A two-helix minibinder against a HigA-family antidote protein

The starting design is a 67-residue minibinder that lays two helices against its target, an addiction module antidote protein of the HigA family from Rhodospirillales.

Target sequence: MARMGRRMHPGRVLREEYMEPMRLDATGLAQALGVPPSQIAPVIEDQGPMTSDLALRLARCFRTSPQFWLGLQTAYDLATTQARFGAEIEARVQPLAA

Starting design: SVVDRYEILMIEILRILRVYRRQYADARESGDSDEEKLDDLSEAIIYLQQELDALIQAFQEAISEDD

Folding the sequences together gives this model.
């Protein structure tokens, strides 16, 4: 299960499922998005977050929703945080009385 | 878990999309002027992407409701 969450990292999905089959490199993607390569490199290299500006540009470019890209980021972050800190969070944080 | 099931399903659809996107790119590069084939591939790609868009929204609702 944790392995599948890592497969859904937005940078990996962008590289392997969108760029690679379309034979699009980082320079070509930056030109298509209308941004300098420095703005997309962090996401492509799994070093930075999917921003709302980038999600809107990718959605236009690849005919996705912007929520697709932001949702991938959320899913990856939650899976990673749950794996690393989930037991600690459940131990330290209790539900408020209903 | 519902979250895990959505992720599994999205990964399967992404695999199918990868194949169709490769087929579309190959058909265009070959100079193949079969517009029906290109249109069929484009429609399949659009349909599957719409399924992914819907799945990510259902996933977001599931993680909000679980907590």
């Amino acid at each position: 299960m944790a392995r599948m969450g890592r497969r859904m990292h937005p940078g990996r999905v962008l590289r392997e499922e969108y760029m690679e089959p379309m034979r699009l490199d980082a320079t070509g993607l930056a030109q298509a998005l209308g941004v300098p390569p420095s703005q997309i490199a962090p996401v492509i290299e799994d070093q930075g977050p999917m921003t709302s500006d980038l999600a809107l540009r990718l959605a236009r470019c690849f005919r996705t929703s912007p929520q697709f890209w932001l949702g991938l980021q959320t899913a990856y972050d939650l899976a990673t945080t749950q794996a690393r800190f989930g037991a600690e969070i459940e131990a330290r944080v209790q539900p408020l009385a209903a | 878990s519902v979250v895990d099931r959505y992720e599994i399903l999205m990964i399967e659809i992404l695999r199918i999309l990868r194949v169709y996107r490769r087929q579309y790119a190959d058909a265009r590069e070959s100079g193949d002027s079969d517009e029906e084939k290109l249109d069929d591939l484009s429609e399949a790609i659009i349909y599957l992407q719409q399924e992914l868009d819907a799945l990510i929204q259902a996933f977001q609702e599931a993680i909000s409701e679980d907590d």

The first helix runs from target Met4 to Arg23, with Leu14 against a largely nonpolar patch and Arg18, Arg22, Asp26 and Glu29 forming salt bridges. The second follows the target from Arg63 to Ala75, with hydrogen bonds from Gln49 to target Tyr18 and from Asp53 to target Ser65. All structures and changes in binding described here are computed, and none has been measured. Each variant carries replacements in the binder and is compared with the parent sequence, the best design up to that point.

Given Arg21 to Glu and Asp53 to Glu, predicted binding drops sharply. In the parent, Arg21 rests on target Tyr18 and Pro21. The variant has no reliable pose, so the cause is uncertain, but Glu21 would bring a negative charge near the target's acidic Glu17 and Glu20.

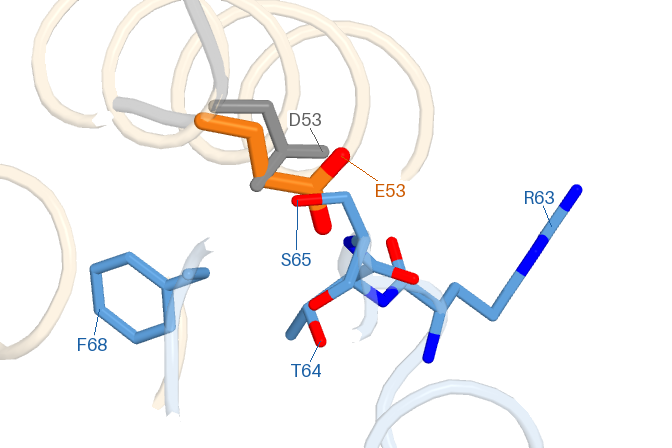
Asp53 to Glu laid onto the parent's pose near target Thr64 and Ser65, with the old side chain gray, the new one orange and the target's residues blue. In every panel, a dashed line is a polar contact in that particular model; the description keeps to bonds found in a majority of the models.

Leu14 to Gln with Asp26 to Phe is predicted to weaken the interaction greatly, leaving the binder without a credible placement. A polar amide is probably a poor substitute for leucine against target Met8, Val13 and Tyr18, and phenylalanine cannot reproduce the salt bridge from Asp26 to target Arg23.

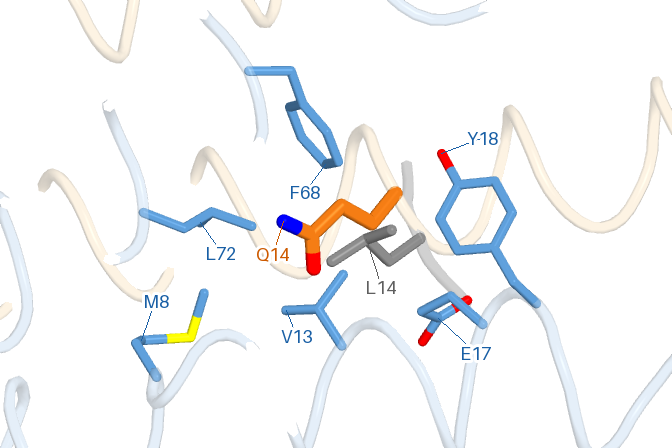
Leu14 to Gln among target Met8, Val13, Glu17 and Tyr18.

With Met10 to Tyr and Gln49 to Tyr, computed affinity falls far below the parent's. Met10 originally touches target Met8, while Gln49 fits against target Tyr18 and Thr64. Either ring may be too bulky, although the pose is too uncertain to tell.

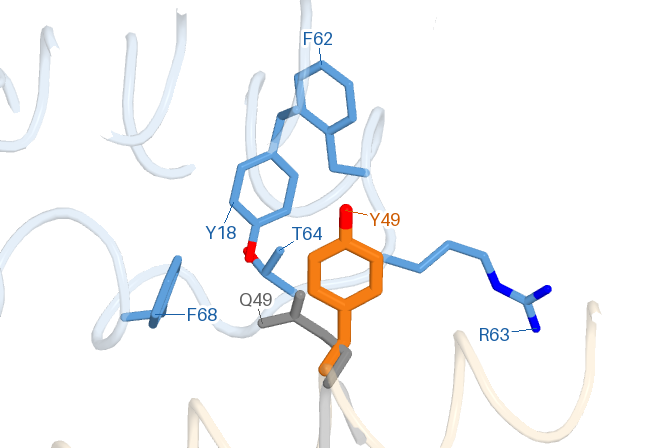
Gln49 to Tyr laid onto the parent's pose near target Tyr18, Arg63 and Thr64.

Given Gln60 to Ile and Asp67 to Ser, predicted binding rises greatly. Gln60 only grazes the target, whereas Ile60 packs against its Gly71, Thr74 and Ala75, small residues whose exposed helix face should suit a branched hydrocarbon. Ser67 makes only marginal contact, and binder Asp4 and Glu7 gain salt bridges to target Arg6. The new packing is a plausible explanation, though it is not isolated. Both replacements enter the parent sequence.

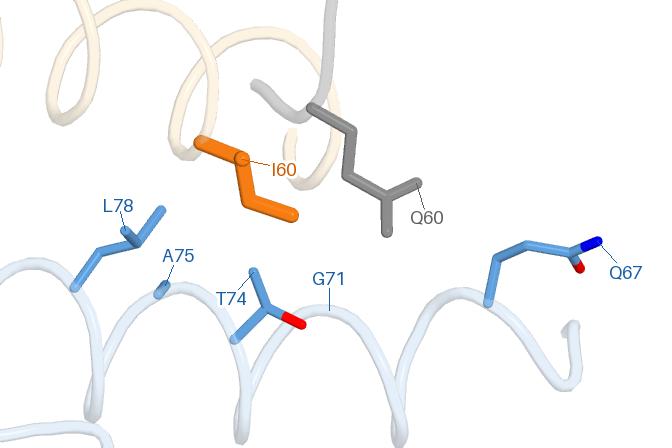
Gln60 to Ile beside target Gly71, Thr74 and Ala75.

The combination of Arg21 to Lys, Ile63 to Leu and Asp66 to Glu is expected to weaken the interaction severely. Ile63 spans target Ala75, Leu78 and Ala79, but leucine, which branches farther from the backbone, loses Ala75. Lys21 here gives up the packing on target Tyr18 and Pro21, and Glu66 merely brushes target Gln82.

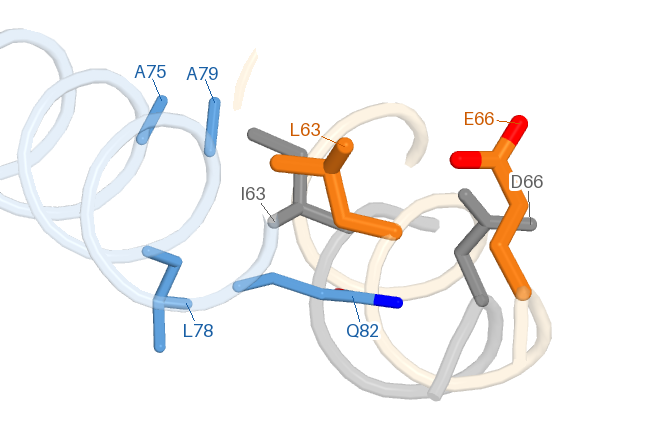
Ile63 to Leu and Asp66 to Glu near target Ala75, Leu78, Ala79 and Gln82.

After Asp26 to Glu and Ile63 to Trp, modelled affinity is much diminished. The longer acid loses the salt bridge to target Arg23 despite keeping its charge. Tryptophan reaches target Gln82 but leaves Ala75, suggesting that extra bulk cannot make up for a close fit.

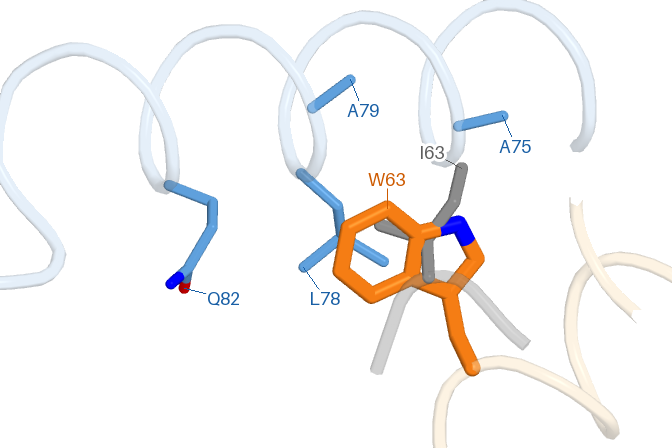
Ile63 to Trp against target Ala75, Leu78, Ala79 and Gln82.

Given Leu14 to Arg, Arg21 to Ile and Arg22 to Ile, predicted binding drops steeply. Arg14 forms salt bridges with target Glu16 and Glu17, but it loses Tyr18 and approaches the like charge of target Arg12. Ile21 keeps its predecessor's packing and adds target Met22, while Ile22 forfeits the bridge to target Glu20. The new ion pairs apparently do not repay these losses.

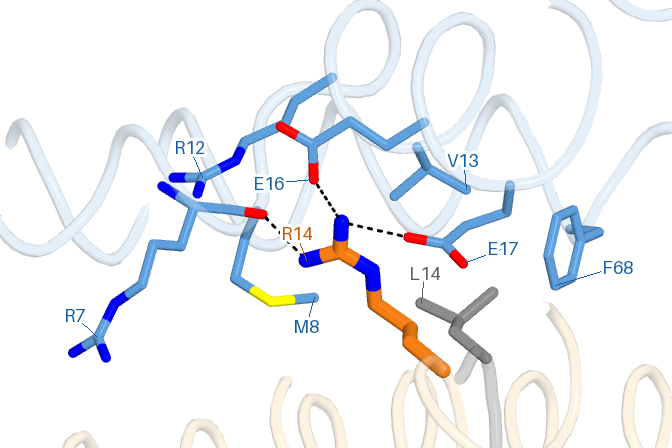
Leu14 to Arg near target Arg12, Val13, Glu16 and Glu17.

Arg15 to Lys with Glu29 to Gln leaves the predicted interaction essentially alone, and the parent is kept. Either residue at position 15 scarcely reaches target Glu17. Gln29 loses its salt bridge to target Arg23, and the binder's bridges to target Arg6 also disappear, so these peripheral pairs seem to contribute little.

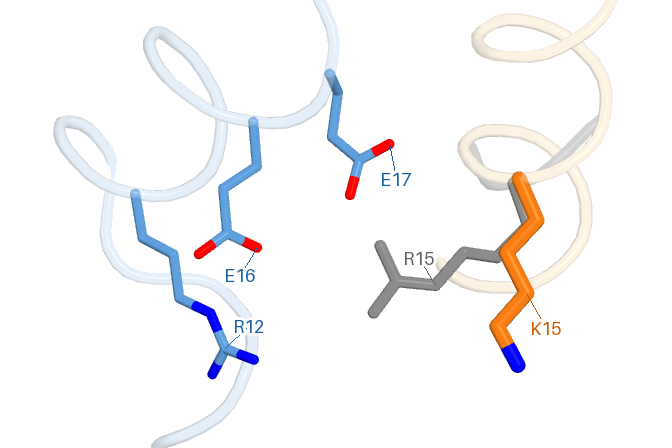
Arg15 to Lys near target Arg12, Glu16 and Glu17.

With Met10 to Pro and Asp53 to Glu, computed affinity is far lower. Glu53 preserves the hydrogen bonds to target Ser65 and adds contact with Phe68, while Pro10 exchanges target Met8 for Met4. Proline lacks the backbone hydrogen a helix needs and is the likelier cause, although Glu53 is not cleared.

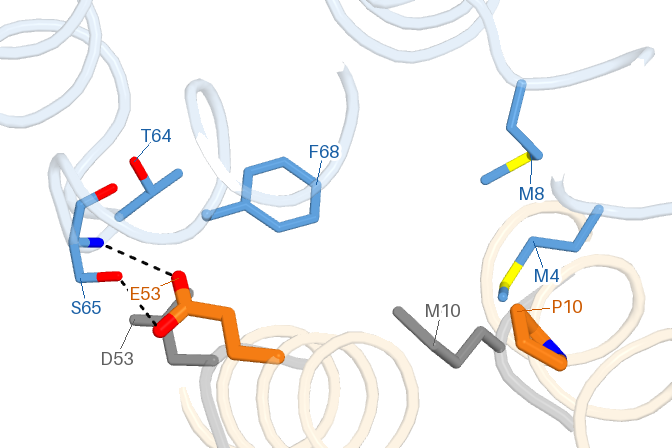
Asp53 to Glu and Met10 to Pro with target Met4, Met8, Ser65 and Phe68.

Given Val3 to Ser, Leu14 to Phe and Arg21 to Lys, predicted binding rises. Phe14 keeps the parent's contacts with target Val13, Glu17 and Tyr18 and also reaches Met8 and Phe68, as though the ring fills the patch more completely. Lys21 now holds target Tyr18 and Pro21, adds Met22 and donates a hydrogen bond to the Glu17 backbone. Its earlier looseness suggests that its fit depends on context. Position 3 remains marginal. All three are carried forward, with no way to apportion credit.

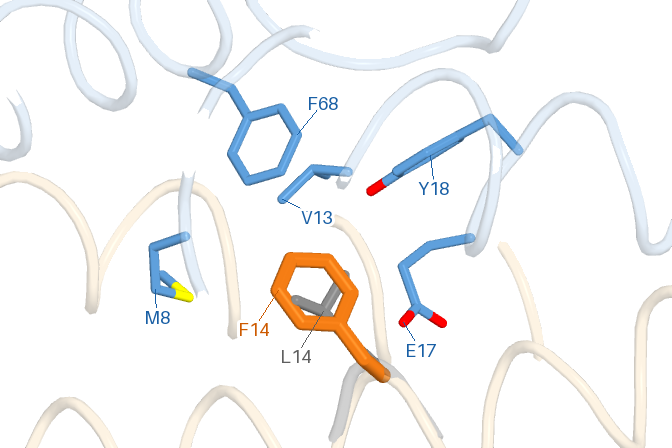
Leu14 to Phe among target Met8, Val13, Glu17, Tyr18 and Phe68.

Glu7 to Ala with Ile8 to Gly has little effect on the modelled interaction, and neither is adopted. Ala7 retains target Met4 but loses Met8, and position 8 has no persistent contact before or after. This end of the helix appears to tolerate smaller side chains.

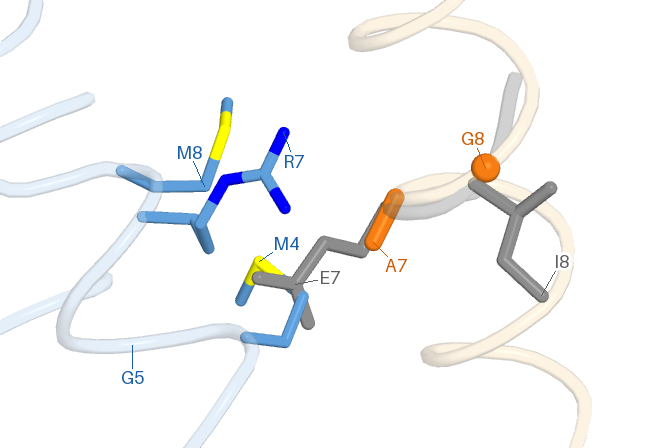
Glu7 to Ala and Ile8 to Gly near target Met4, Arg7 and Met8.

After Glu7 to Ala, Lys21 to Glu and Ser64 to Val, expected affinity is greatly reduced and no dependable pose emerges. Ala7 has just been tolerated, and Ser64 hardly meets target Leu78. Suspicion therefore falls again on Glu21, which cannot donate lysine's hydrogen bond to the backbone of target Glu17.

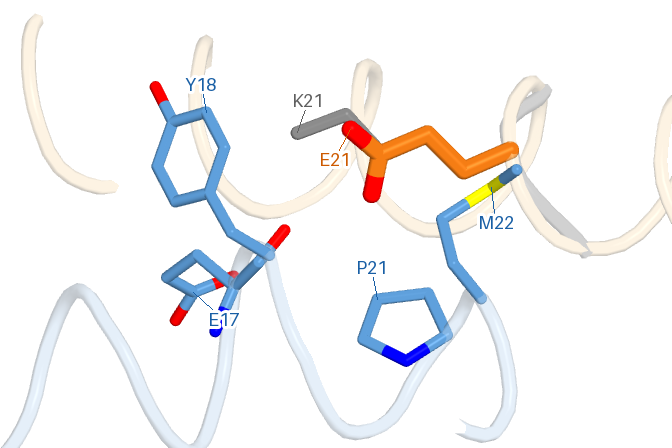
Lys21 to Glu laid onto the parent's pose near target Glu17, Tyr18, Pro21 and Met22.

Given Asp4 to Leu, Arg22 to Lys and Ala25 to Val, predicted binding stays level, so the parent stands. Val25 packs on target Met22 and Arg23, where alanine makes little contact. Lys22 keeps target Pro21 and forms a salt bridge to Glu20, while Leu4 loses a faint contact with target Met4. The contacts do not explain the absence of a gain.

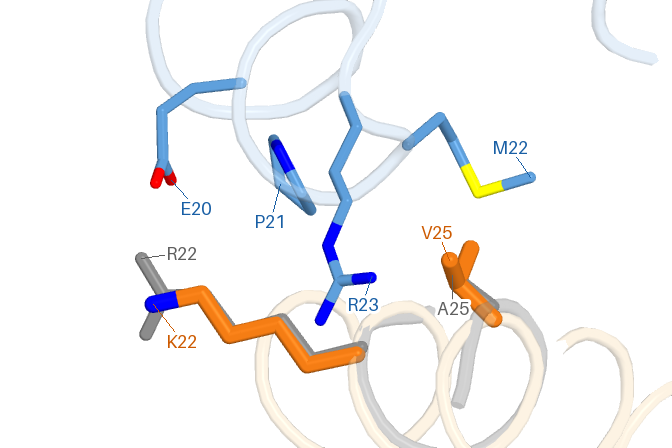
Ala25 to Val and Arg22 to Lys beside target Glu20, Pro21, Met22 and Arg23.

Ser42 to Thr with Ile63 to Leu is predicted to weaken the interaction. Position 42 stays at the fringe of target Arg63, while Leu63 once more loses target Ala75. Binder Phe14 also loses target Tyr18, and the hydrogen bonds of Gln49 and Asp53 rearrange. The recurring loss at Ala75 suggests that isoleucine has the more suitable shape.

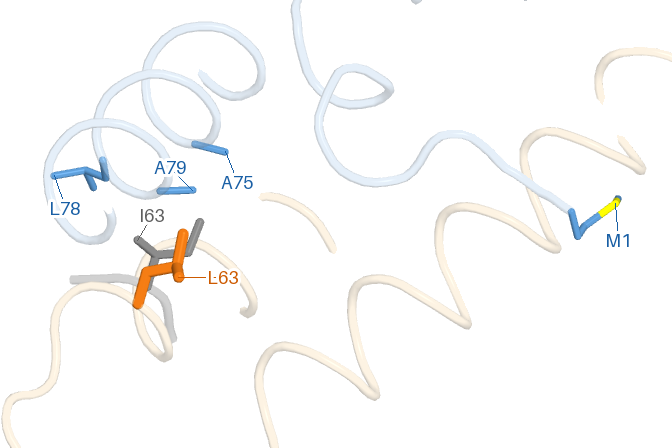
Ile63 to Leu near target Ala75, Leu78 and Ala79.

With Asp4 to Met and Asp53 to Tyr, computed affinity falls far short of the parent's, and the binder cannot be placed with confidence. Asp4 makes little contact and has already been replaced without penalty. More probably, tyrosine is too large for the site where Asp53 hydrogen-bonds to the backbone of target Ser65.

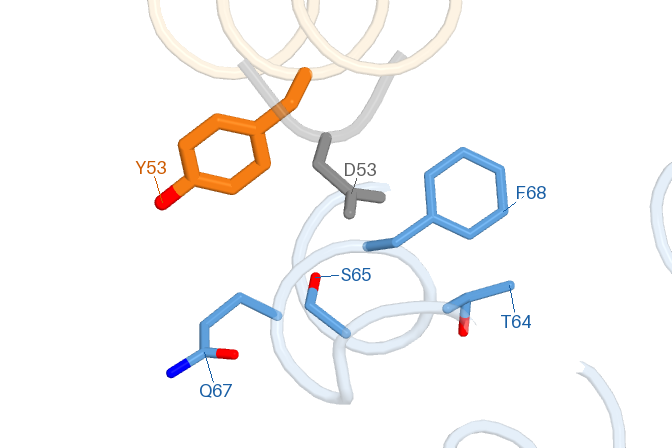
Asp53 to Tyr near target Thr64, Ser65, Gln67 and Phe68.

Given Ala25 to Val and Phe59 to Leu, predicted binding rises, and both join the parent sequence. Val25 again packs on target Met22 and Arg23. Leu59 keeps target Ala75 but releases Met8, and binder Ile11 gains target Met4. Since Val25 previously brought no net gain in other company, the benefit may come from Leu59 or from the pairing.

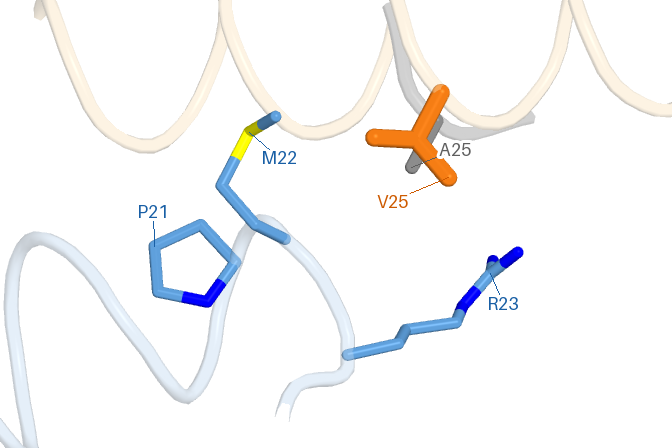
Ala25 to Val against target Pro21, Met22 and Arg23.

Ile13 to Val, Ser42 to Thr and Ile56 to Leu together leave the modelled interaction much as it is, and are not retained. Leu56 covers the same target residues as isoleucine, namely Phe68, Gly71 and Leu72. Position 13 has no lasting contact, and position 42 remains peripheral. This tolerance of Thr42 strengthens the case against Leu63 in their shared variant.

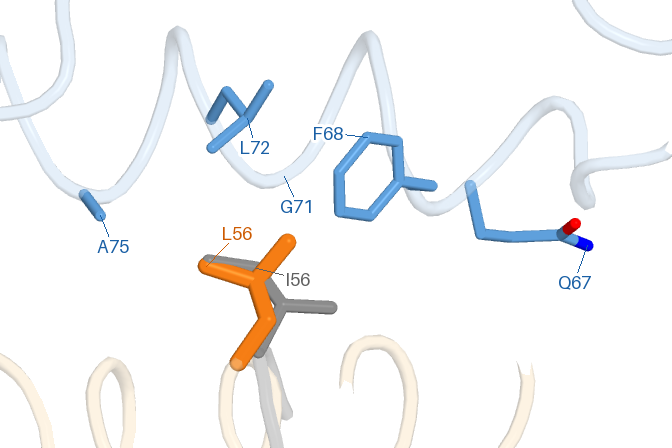
Ile56 to Leu against target Phe68, Gly71 and Leu72.

After Lys37 to Arg and Ile56 to Leu, expected affinity is about the same, and the parent is unchanged. Neither residue at position 37 engages the target, and Leu56 again reproduces the packing of isoleucine. A few contacts shift elsewhere, including a new backbone hydrogen bond between binder Asp66 and target Gln82, without net effect.

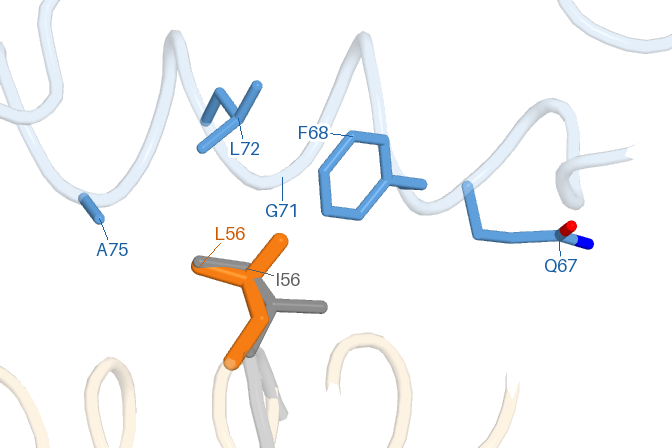
Ile56 to Leu with target Gln67, Phe68, Gly71, Leu72 and Ala75.

The best design overall carries Val3 to Ser, Leu14 to Phe, Arg21 to Lys, Ala25 to Val, Phe59 to Leu, Gln60 to Ile and Asp67 to Ser. Its interface is modelled with confidence, and it is predicted to bind far better than the starting design.

Final design: SVSDRYEILMIEIFRILRVYKRQYVDARESGDSDEEKLDDLSEAIIYLQQELDALIQALIEAISEDS

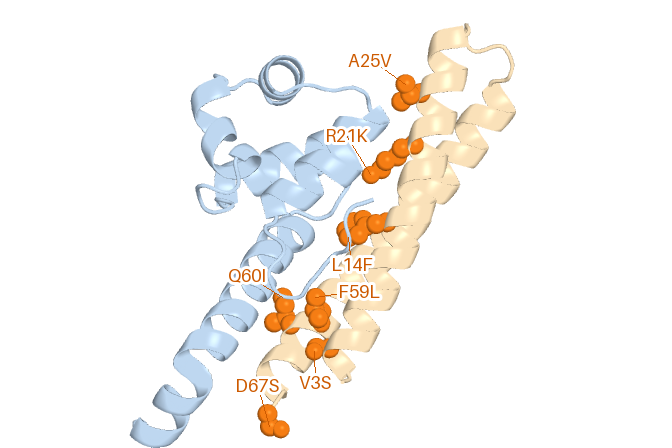
The final complex, with the target pale blue, the binder pale orange and the side chains that differ from the start as orange spheres.

For this target, the predictions favor two well-fitted nonpolar regions supported by polar contacts. On the binder's first helix, they favor phenylalanine at position 14 against target Val13, Tyr18 and Phe68, a long basic side chain at 21 across target Tyr18 and Pro21, and valine at 25 beside target Met22. Binder Arg18, Arg22 and Asp26 pair with target Glu17, Glu20 and Arg23, while the outlying salt bridges appear dispensable.

On the second helix, they favor medium aliphatic side chains along the target from Phe68 to Ala79: isoleucine or leucine at 56, leucine at 52 and 59, and isoleucine at 60 and 63. Gln49 and Asp53 are best kept for their hydrogen bonds to target Tyr18 and Ser65. Although every variant combines replacements, the predictions argue against polar or charged residues at 14, an acid at 21, proline within the first helix, tyrosine at 49 or 53, and any residue at 63 that gives up target Ala75.